# Reading a nanobody interface on an EexN family lipoprotein

Our target is an EexN family lipoprotein from Flavobacteriales: MKFKLFSIFALAIFATSSCSDPDAWDDEKKQVLIDKCDTEIYDCDCYVKTTVEAFPKAQDYNKTLENESANADAVEAYYQKLDGCMTE

Our starting binder is a 118-residue nanobody, numbered sequentially along its chain: QVQLVESGGGLVQAGGSLRLSCVVSGSFSKYRVMGWYRQAPGKQRELVAAITTFGATRYVDSVKGRFTISKDNAKKTVYLQMNSLKPEDTADYFCNLANMRDLPDQVWGQGTQVTVSS

Folding the sequences together gives this model.
Amino acid sequence: MKFKLFSIFALAIFATSSCSDPDAWDDEKKQVLIDKCDTEIYDCDCYVKTTVEAFPKAQDYNKTLENESANADAVEAYYQKLDGCMTE
Amino acid sequence: QVQLVESGGGLVQAGGSLRLSCVVSGSFSKYRVMGWYRQAPGKQRELVAAITTFGATRYVDSVKGRFTISKDNAKKTVYLQMNSLKPEDTADYFCNLANMRDLPDQVWGQGTQVTVSS
């Protein structure tokens, strides 16, 4: 009764977590982003954070940017956010 | 497919000004950062200035306040206005387009020489 309510509520919260999502950004995929980042232009921690926030699934990052004309609004929003990562 | 043609270099007295132009031909919609780099003899190429498609800019400290990067989207042209030139600014200047997605997919121009005499 009480335990089942807490379990259901807790399970729903943990079930919506991406802990087991195979498309989640892991350290290897984040390292690929870091390797692409031009440290002369960007704060690369900011670049990675901004990219992961804009594309919670790594495959969506690639698919979206492979067809920028079909995804123009999302691509434009992403690059506008990246401008906030240019270091002075 | 994409080509960059720099112009506007030359010989100028210290304290003078030059404006570099970089005309882009071909399809360049995937490139999000446009920049000017320079290389003096025996030195590594270094960033001078960069501008994004949305107009954010970055400058190396040695040129801040003297150089201005800009673009004209209608003319597909990137500019570098260089004021208060110093002999230390003498270099080959290169235009660059970059795509931050694919380890940077870059296009370089052939360069234009800037020589600043004292």
């Amino acid at each position: 009764m009480k335990f089942k309510l807490f379990s259901i509520f807790a399970l729903a919260i943990f079930a919506t977590s991406s802990c087991s999502d195979p498309d989640a950004w892991d350290d290897e995929k984040k390292q690929v982003l870091i390797d692409k980042c031009d440290t002369e232009i960007y704060d690369c921690d900011c670049y990675v954070k901004t990219t992961v926030e804009a594309f919670p699934k790594a495959q969506d990052y690639n698919k979206t940017l492979e067809n920028e004309s079909a995804n123009a609004d999302a691509v434009e929003a992403y690059y506008q956010k990246l401008d906030g990562c240019m270091t002075e | 497919q994409v080509q960059l043609v720099e112009s506007g270099g030359g010989l100028v007295q210290a304290g003078g000004s030059l404006r570099l132009s970089c005309v882009v031909s071909g399809s360049f919609s995937k490139y999000r950062v446009m920049g000017w780099y320079r290389q003096a003899p025996g030195k590594q190429r270094e960033l001078v200035a960069a501008i994004t498609t949305f107009g954010a800019t970055r400058y190396v400290d040695s040129v801040k306040g003297r150089f201005t990067i800009s673009k004209d989207n209608a003319k597909k042209t990137v500019y570098l206005q260089m004021n208060s030139l110093k002999p230390e600014d003498t270099a080959d200047y290169f235009c660059n387009l970059a795509n931050m997605r694919d380890l940077p997919d870059q296009v370089w121009g052939q360069g234009t020489q800037v020589t600043v005499s004292s």

The site combines target helices, carrying K36, Y47, L65, E68, Y79 and D83, with loops carrying E40, I41, Y42, M86 and T87. All three of the nanobody's binding loops, the CDRs, reach it, along with framework residue L47. Every structure and binding outcome here is computed, not measured.

We compare each candidate with the current lead, initially the starting nanobody. Edits are always on the binder.

## 1. R32K+F54L

With R32K+F54L, predicted binding is stronger. In CDR1, lysine keeps arginine's salt bridge to target E68 and its packing against Y79. In CDR2, leucine covers target E76, Y79 and Q80, as phenylalanine did. Elsewhere, binder R101 gains a hydrogen bond to target N62, while binder M100 leaves target C37. We cannot divide the credit, and both edits enter the current lead.

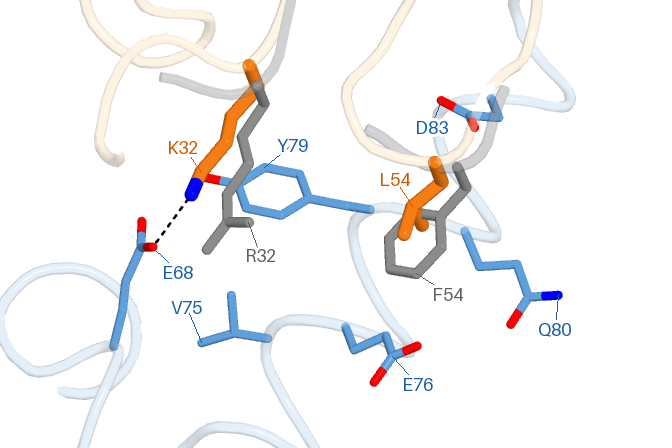
R32K+F54L near target E68, E76, Y79 and Q80, with old side chains gray, new ones orange and target residues blue. Only one of the repeated predictions is pictured each time, with dashes for its possible hydrogen bonds; the description keeps to bonds found in a majority of the models.

## 2. D102Q

D102Q leaves predicted binding about the same. This CDR3 aspartate only grazes target K36, and glutamine makes no lasting contact, so the charge seems to matter little here. We keep the current lead.

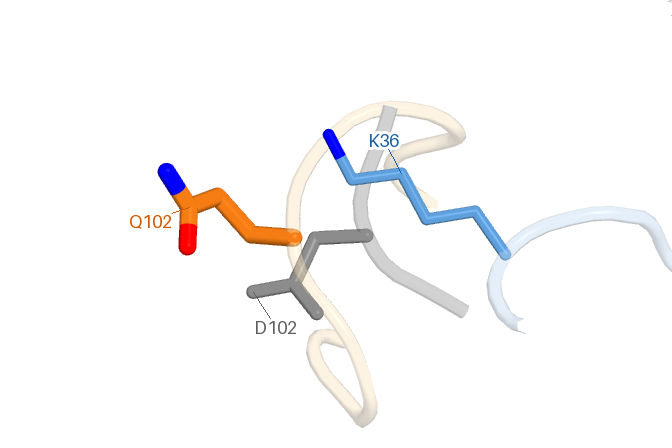
D102Q beside target K36.

## 3. A50G+L54F

A50G+L54F is predicted to bind much worse. Both CDR2 positions keep similar neighbors: glycine brushes target I41 and now M86, and phenylalanine meets the same patch as leucine. The contacts don't explain the drop, though glycine might loosen the backbone. Neither edit stays.

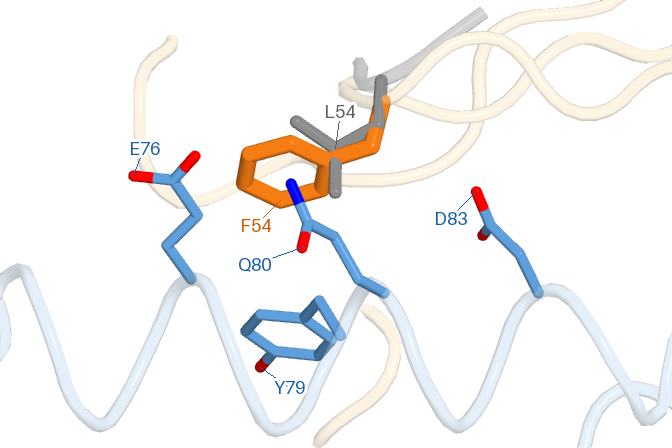
L54F against target E76, Y79, Q80 and D83.

## 4. A50Y+A56D

For A50Y+A56D, predicted binding is far weaker, and no reliable binding position emerges. Binder A50 lies just beside target I41, where tyrosine may not fit. Binder A56 rests against target D83, which could repel an aspartate. Either might be responsible, and we discard both.

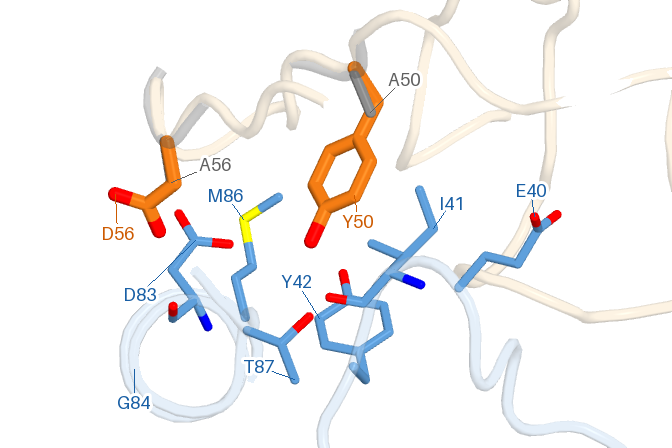
A50Y+A56D laid onto the earlier pose, near target I41, Y42, D83 and M86.

## 5. L103F

L103F is predicted to bind better. In CDR3, leucine packs against target K36 and D38. Phenylalanine keeps the D38 contact and forms a backbone-to-backbone hydrogen bond with K36. Binder V33 gains packing on target I41, and binder R101 trades target N62 for Y79. A ring cannot supply a backbone bond itself, so it probably helps by settling the loop differently. L103F joins the current lead.

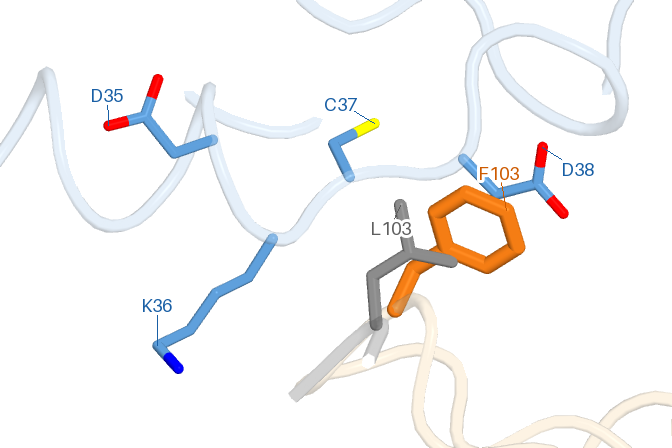
L103F beside target D35, K36, C37 and D38.

## 6. T52K+R101F

T52K+R101F makes predicted binding much weaker, and the nanobody docks differently. In CDR2, T52 hydrogen-bonds to target D83 and packs against D83 and M86; lysine instead reaches the backbone of target E40. In CDR3, R101 hydrogen-bonds to target Y61 and Y79; phenylalanine cannot, and ends up against target I41. Two polar anchors disappear together, and the current lead stands.

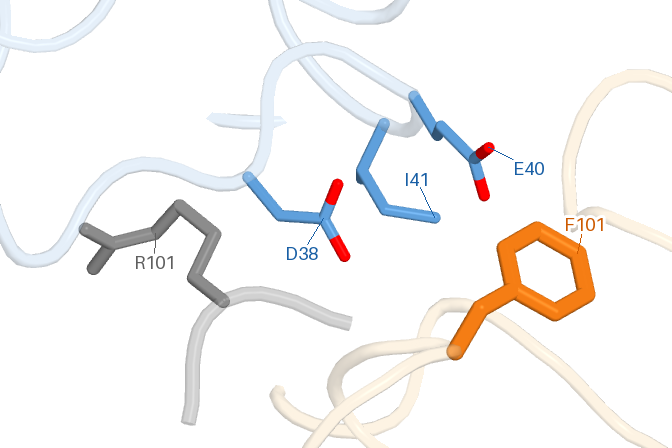
R101F near target D38, E40 and I41, with the old binder laid onto the new pose.

## 7. G55R+M100E

The candidate G55R+M100E is predicted to bind far worse, with no trustworthy docking. In CDR2, G55 only skims target D83. In CDR3, M100 lies against target Y42 and Y79, its backbone bonded to Y47. Burying a charge among those rings could be costly, as could replacing a flexible glycine. We carry neither forward.

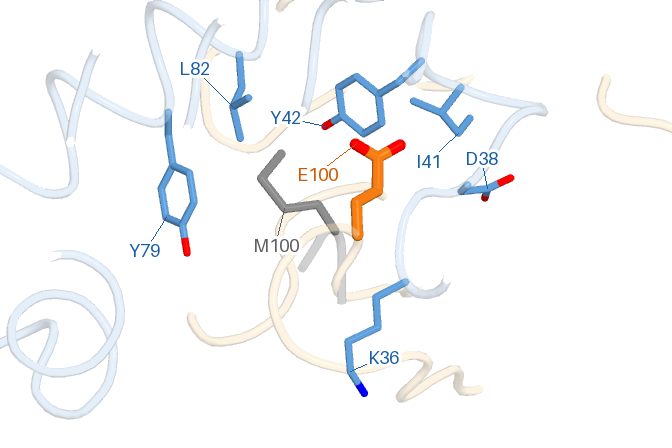
M100E laid onto the earlier pose, near target I41, Y42, Y79 and L82.

## 8. D105E

With D105E, predicted binding falls sharply. Neither acid holds a steady target contact at this CDR3 position. Yet binder R101 loses target Y79, and binder L47 loses target I41, although binder A50 gains packing there. One extra methylene may disturb the loop's shape from a distance. We keep aspartate.

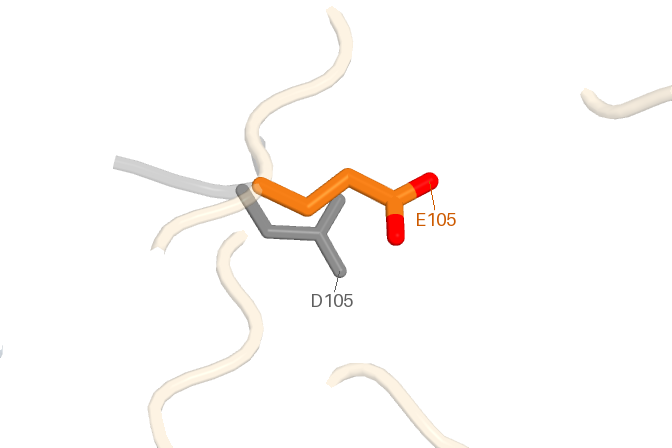
D105E, with no target residue close enough to draw.

## 9. V33F+R101F

Predicted binding is much weaker for V33F+R101F, and its placement is uncertain. In CDR1, V33 sits against target I41, where a ring might be too bulky. Binder position 101 again gives up its hydrogen-bonding side chain, but this pairing cannot isolate the cost. Both edits are dropped.

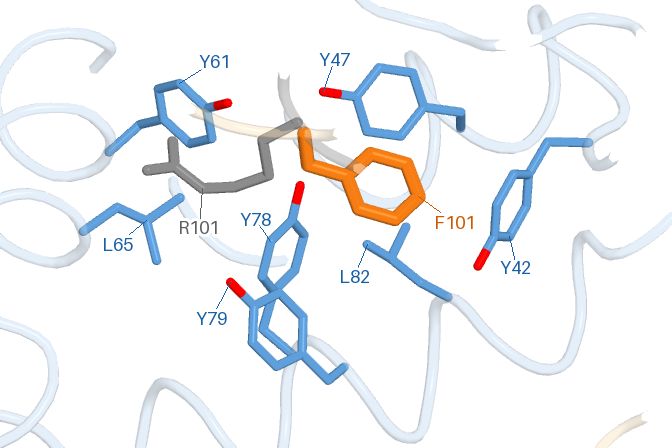
R101F among target Y47, Y61, L65 and Y79.

## 10. R58T

R58T alone is predicted to bind far worse, leaving no dependable complex. This CDR2 arginine hydrogen-bonds to target T87 and the backbone of E40, and packs against I41 and T87. Threonine is probably too short to bridge those two loops. Arginine stays.

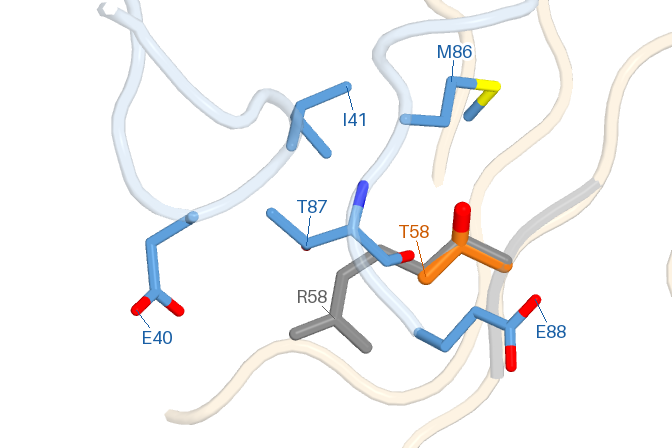
R58T laid onto the earlier pose, near target E40, I41 and T87.

## 11. A50Y

On its own, A50Y gives far weaker predicted binding and no convincing fit. Alanine lightly touches target I41 and M86, apparently leaving too little room for a ring. Tyrosine could therefore account for candidate 4 without any harm from A56D. We retain alanine.

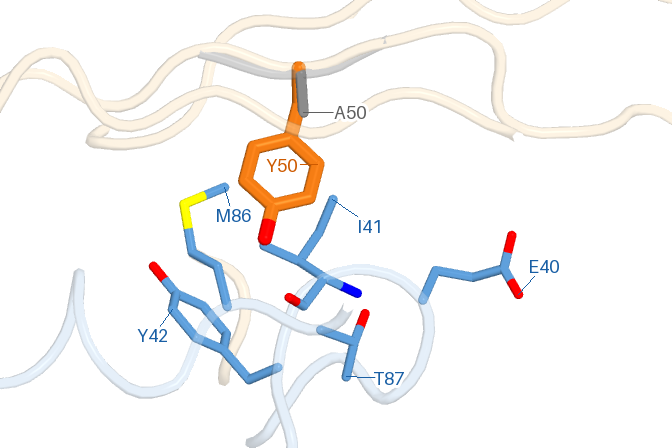
A50Y laid onto the earlier pose, near target I41, Y42 and M86.

## 12. T52I+R101V

T52I+R101V is predicted to bind much worse and finds no reliable orientation. Isoleucine lacks the hydroxyl that threonine offers target D83, and valine lacks arginine's reach and polar tip for target Y61 and Y79. Hydrophobic packing apparently cannot replace both roles at once. The current lead holds.

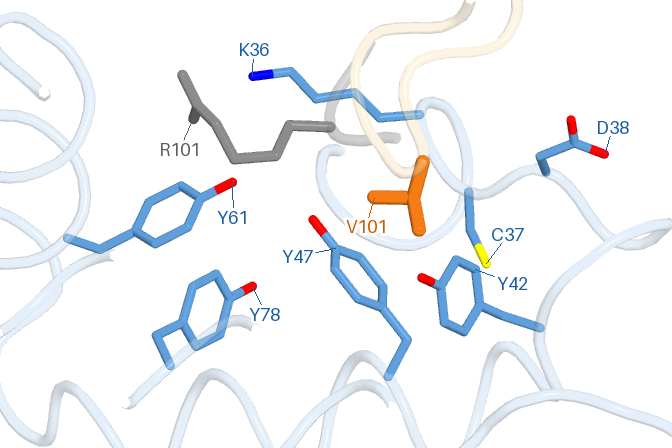
R101V near target Y42, Y47 and Y61.

## 13. M100A+P104N

For M100A+P104N, predicted binding is stronger. Alanine gives up target Y79 but keeps the Y42 packing and the backbone bond to Y47. Asparagine brushes target D35 and K36, where proline had no steady contact.

The rest of CDR3 adjusts. Binder R101 leaves target Y79 and packs on Y61. Binder D102 swaps a salt bridge with target K36 for packing, and binder F103 also packs there. Less bulk, a freer backbone or both may let the loop sit better. The pair enters the current lead.

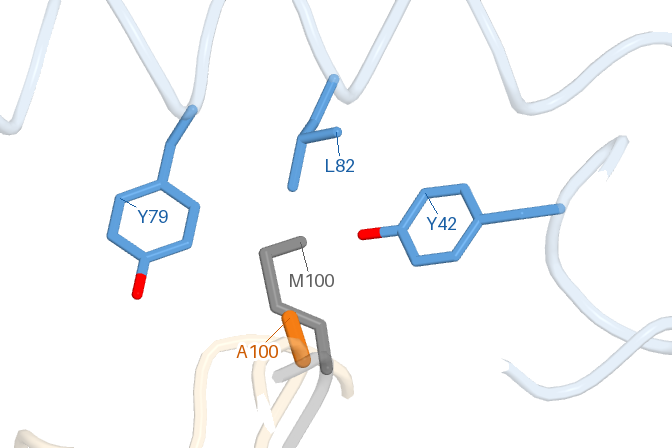
M100A near target Y42, Y79 and L82.

## 14. G55S+D102L

G55S+D102L is predicted to bind far worse. Serine loses glycine's faint contact with target D83, while leucine packs on target K36 as aspartate did. More tellingly, binder F103 loses target C37, I41 and Y42. Either edit might shift that ring's seating, and we keep neither.

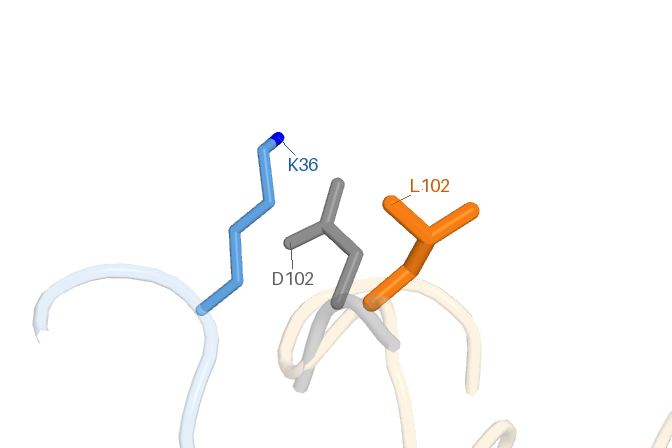
D102L beside target K36.

## 15. T52N+D102K

With T52N+D102K, predicted binding is much weaker and the docking is unresolved. Asparagine is polar but may not reproduce threonine's fit against target D83 and M86. Lysine, meanwhile, would put a positive charge beside target K36. Both are set aside.

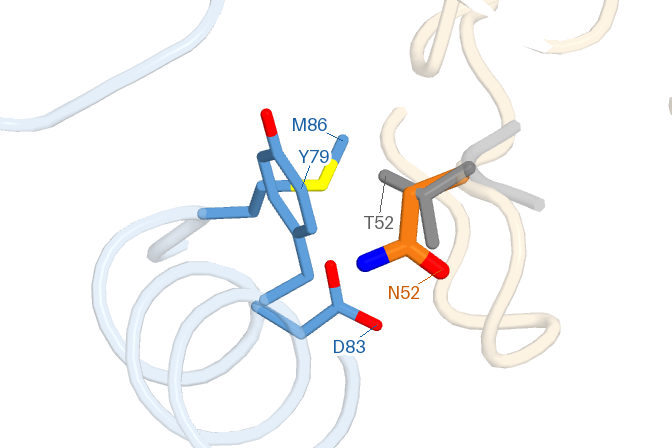
T52N laid onto the earlier pose, near target Y79, D83 and M86.

## 16. T52W

T52W is predicted to bind far worse, without a credible bound arrangement. Here position 52 changes alone. Tryptophan removes the hydroxyl that meets target D83 and probably crowds M86. Together with the other replacements, this suggests a need for threonine's particular size and polarity. The current lead is unchanged.

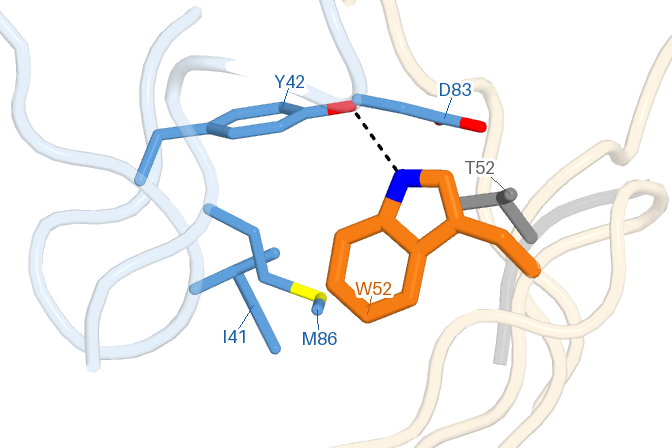
T52W near target I41, Y42, D83 and M86.

## What this target wants

The best design is candidate 13, carrying R32K+F54L+M100A+L103F+P104N. It is predicted to bind far better than the start, with a confidently modelled interface.

Its sequence is: QVQLVESGGGLVQAGGSLRLSCVVSGSFSKYKVMGWYRQAPGKQRELVAAITTLGATRYVDSVKGRFTISKDNAKKTVYLQMNSLKPEDTADYFCNLANARDFNDQVWGQGTQVTVSS

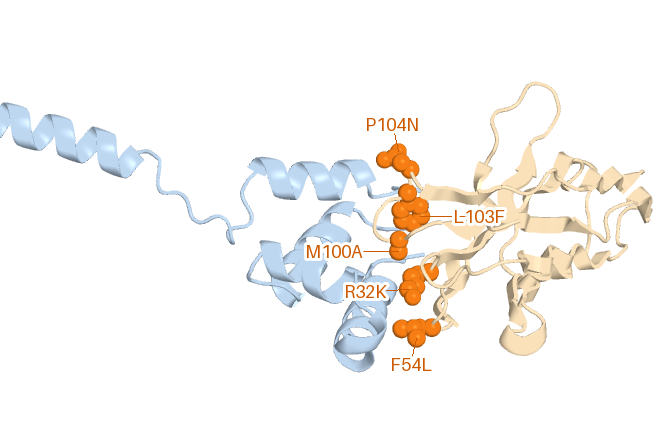
The final complex, with the target pale blue, the binder pale orange and side chains that differ from the start as orange spheres.

The predictions favor well-placed polar anchors: binder K32 pairing with target E68, binder T52 bonding to target D83, and a long arginine at 58 reaching the backbone of target E40, T87 and E88. Binder R101 packs on target Y61 and L65 and bonds to N62, though it is never varied alone.

Around these, they favor fitted hydrophobic groups. Binder V33 and L47 cover target I41, binder L54 lies on target E76, Y79 and Q80, and binder F103 spans target K36, C37, D38, I41 and Y42. Alanine suffices at binder position 100, alongside N104, keeping the backbone bond to target Y47.

The predictions argue against bulk at binder positions 50 and 52, shortening R58, and lengthening D105, even though it has no steady target contact. Replacing G55 or putting a charge at 100 also looks risky, but that evidence comes only from paired edits.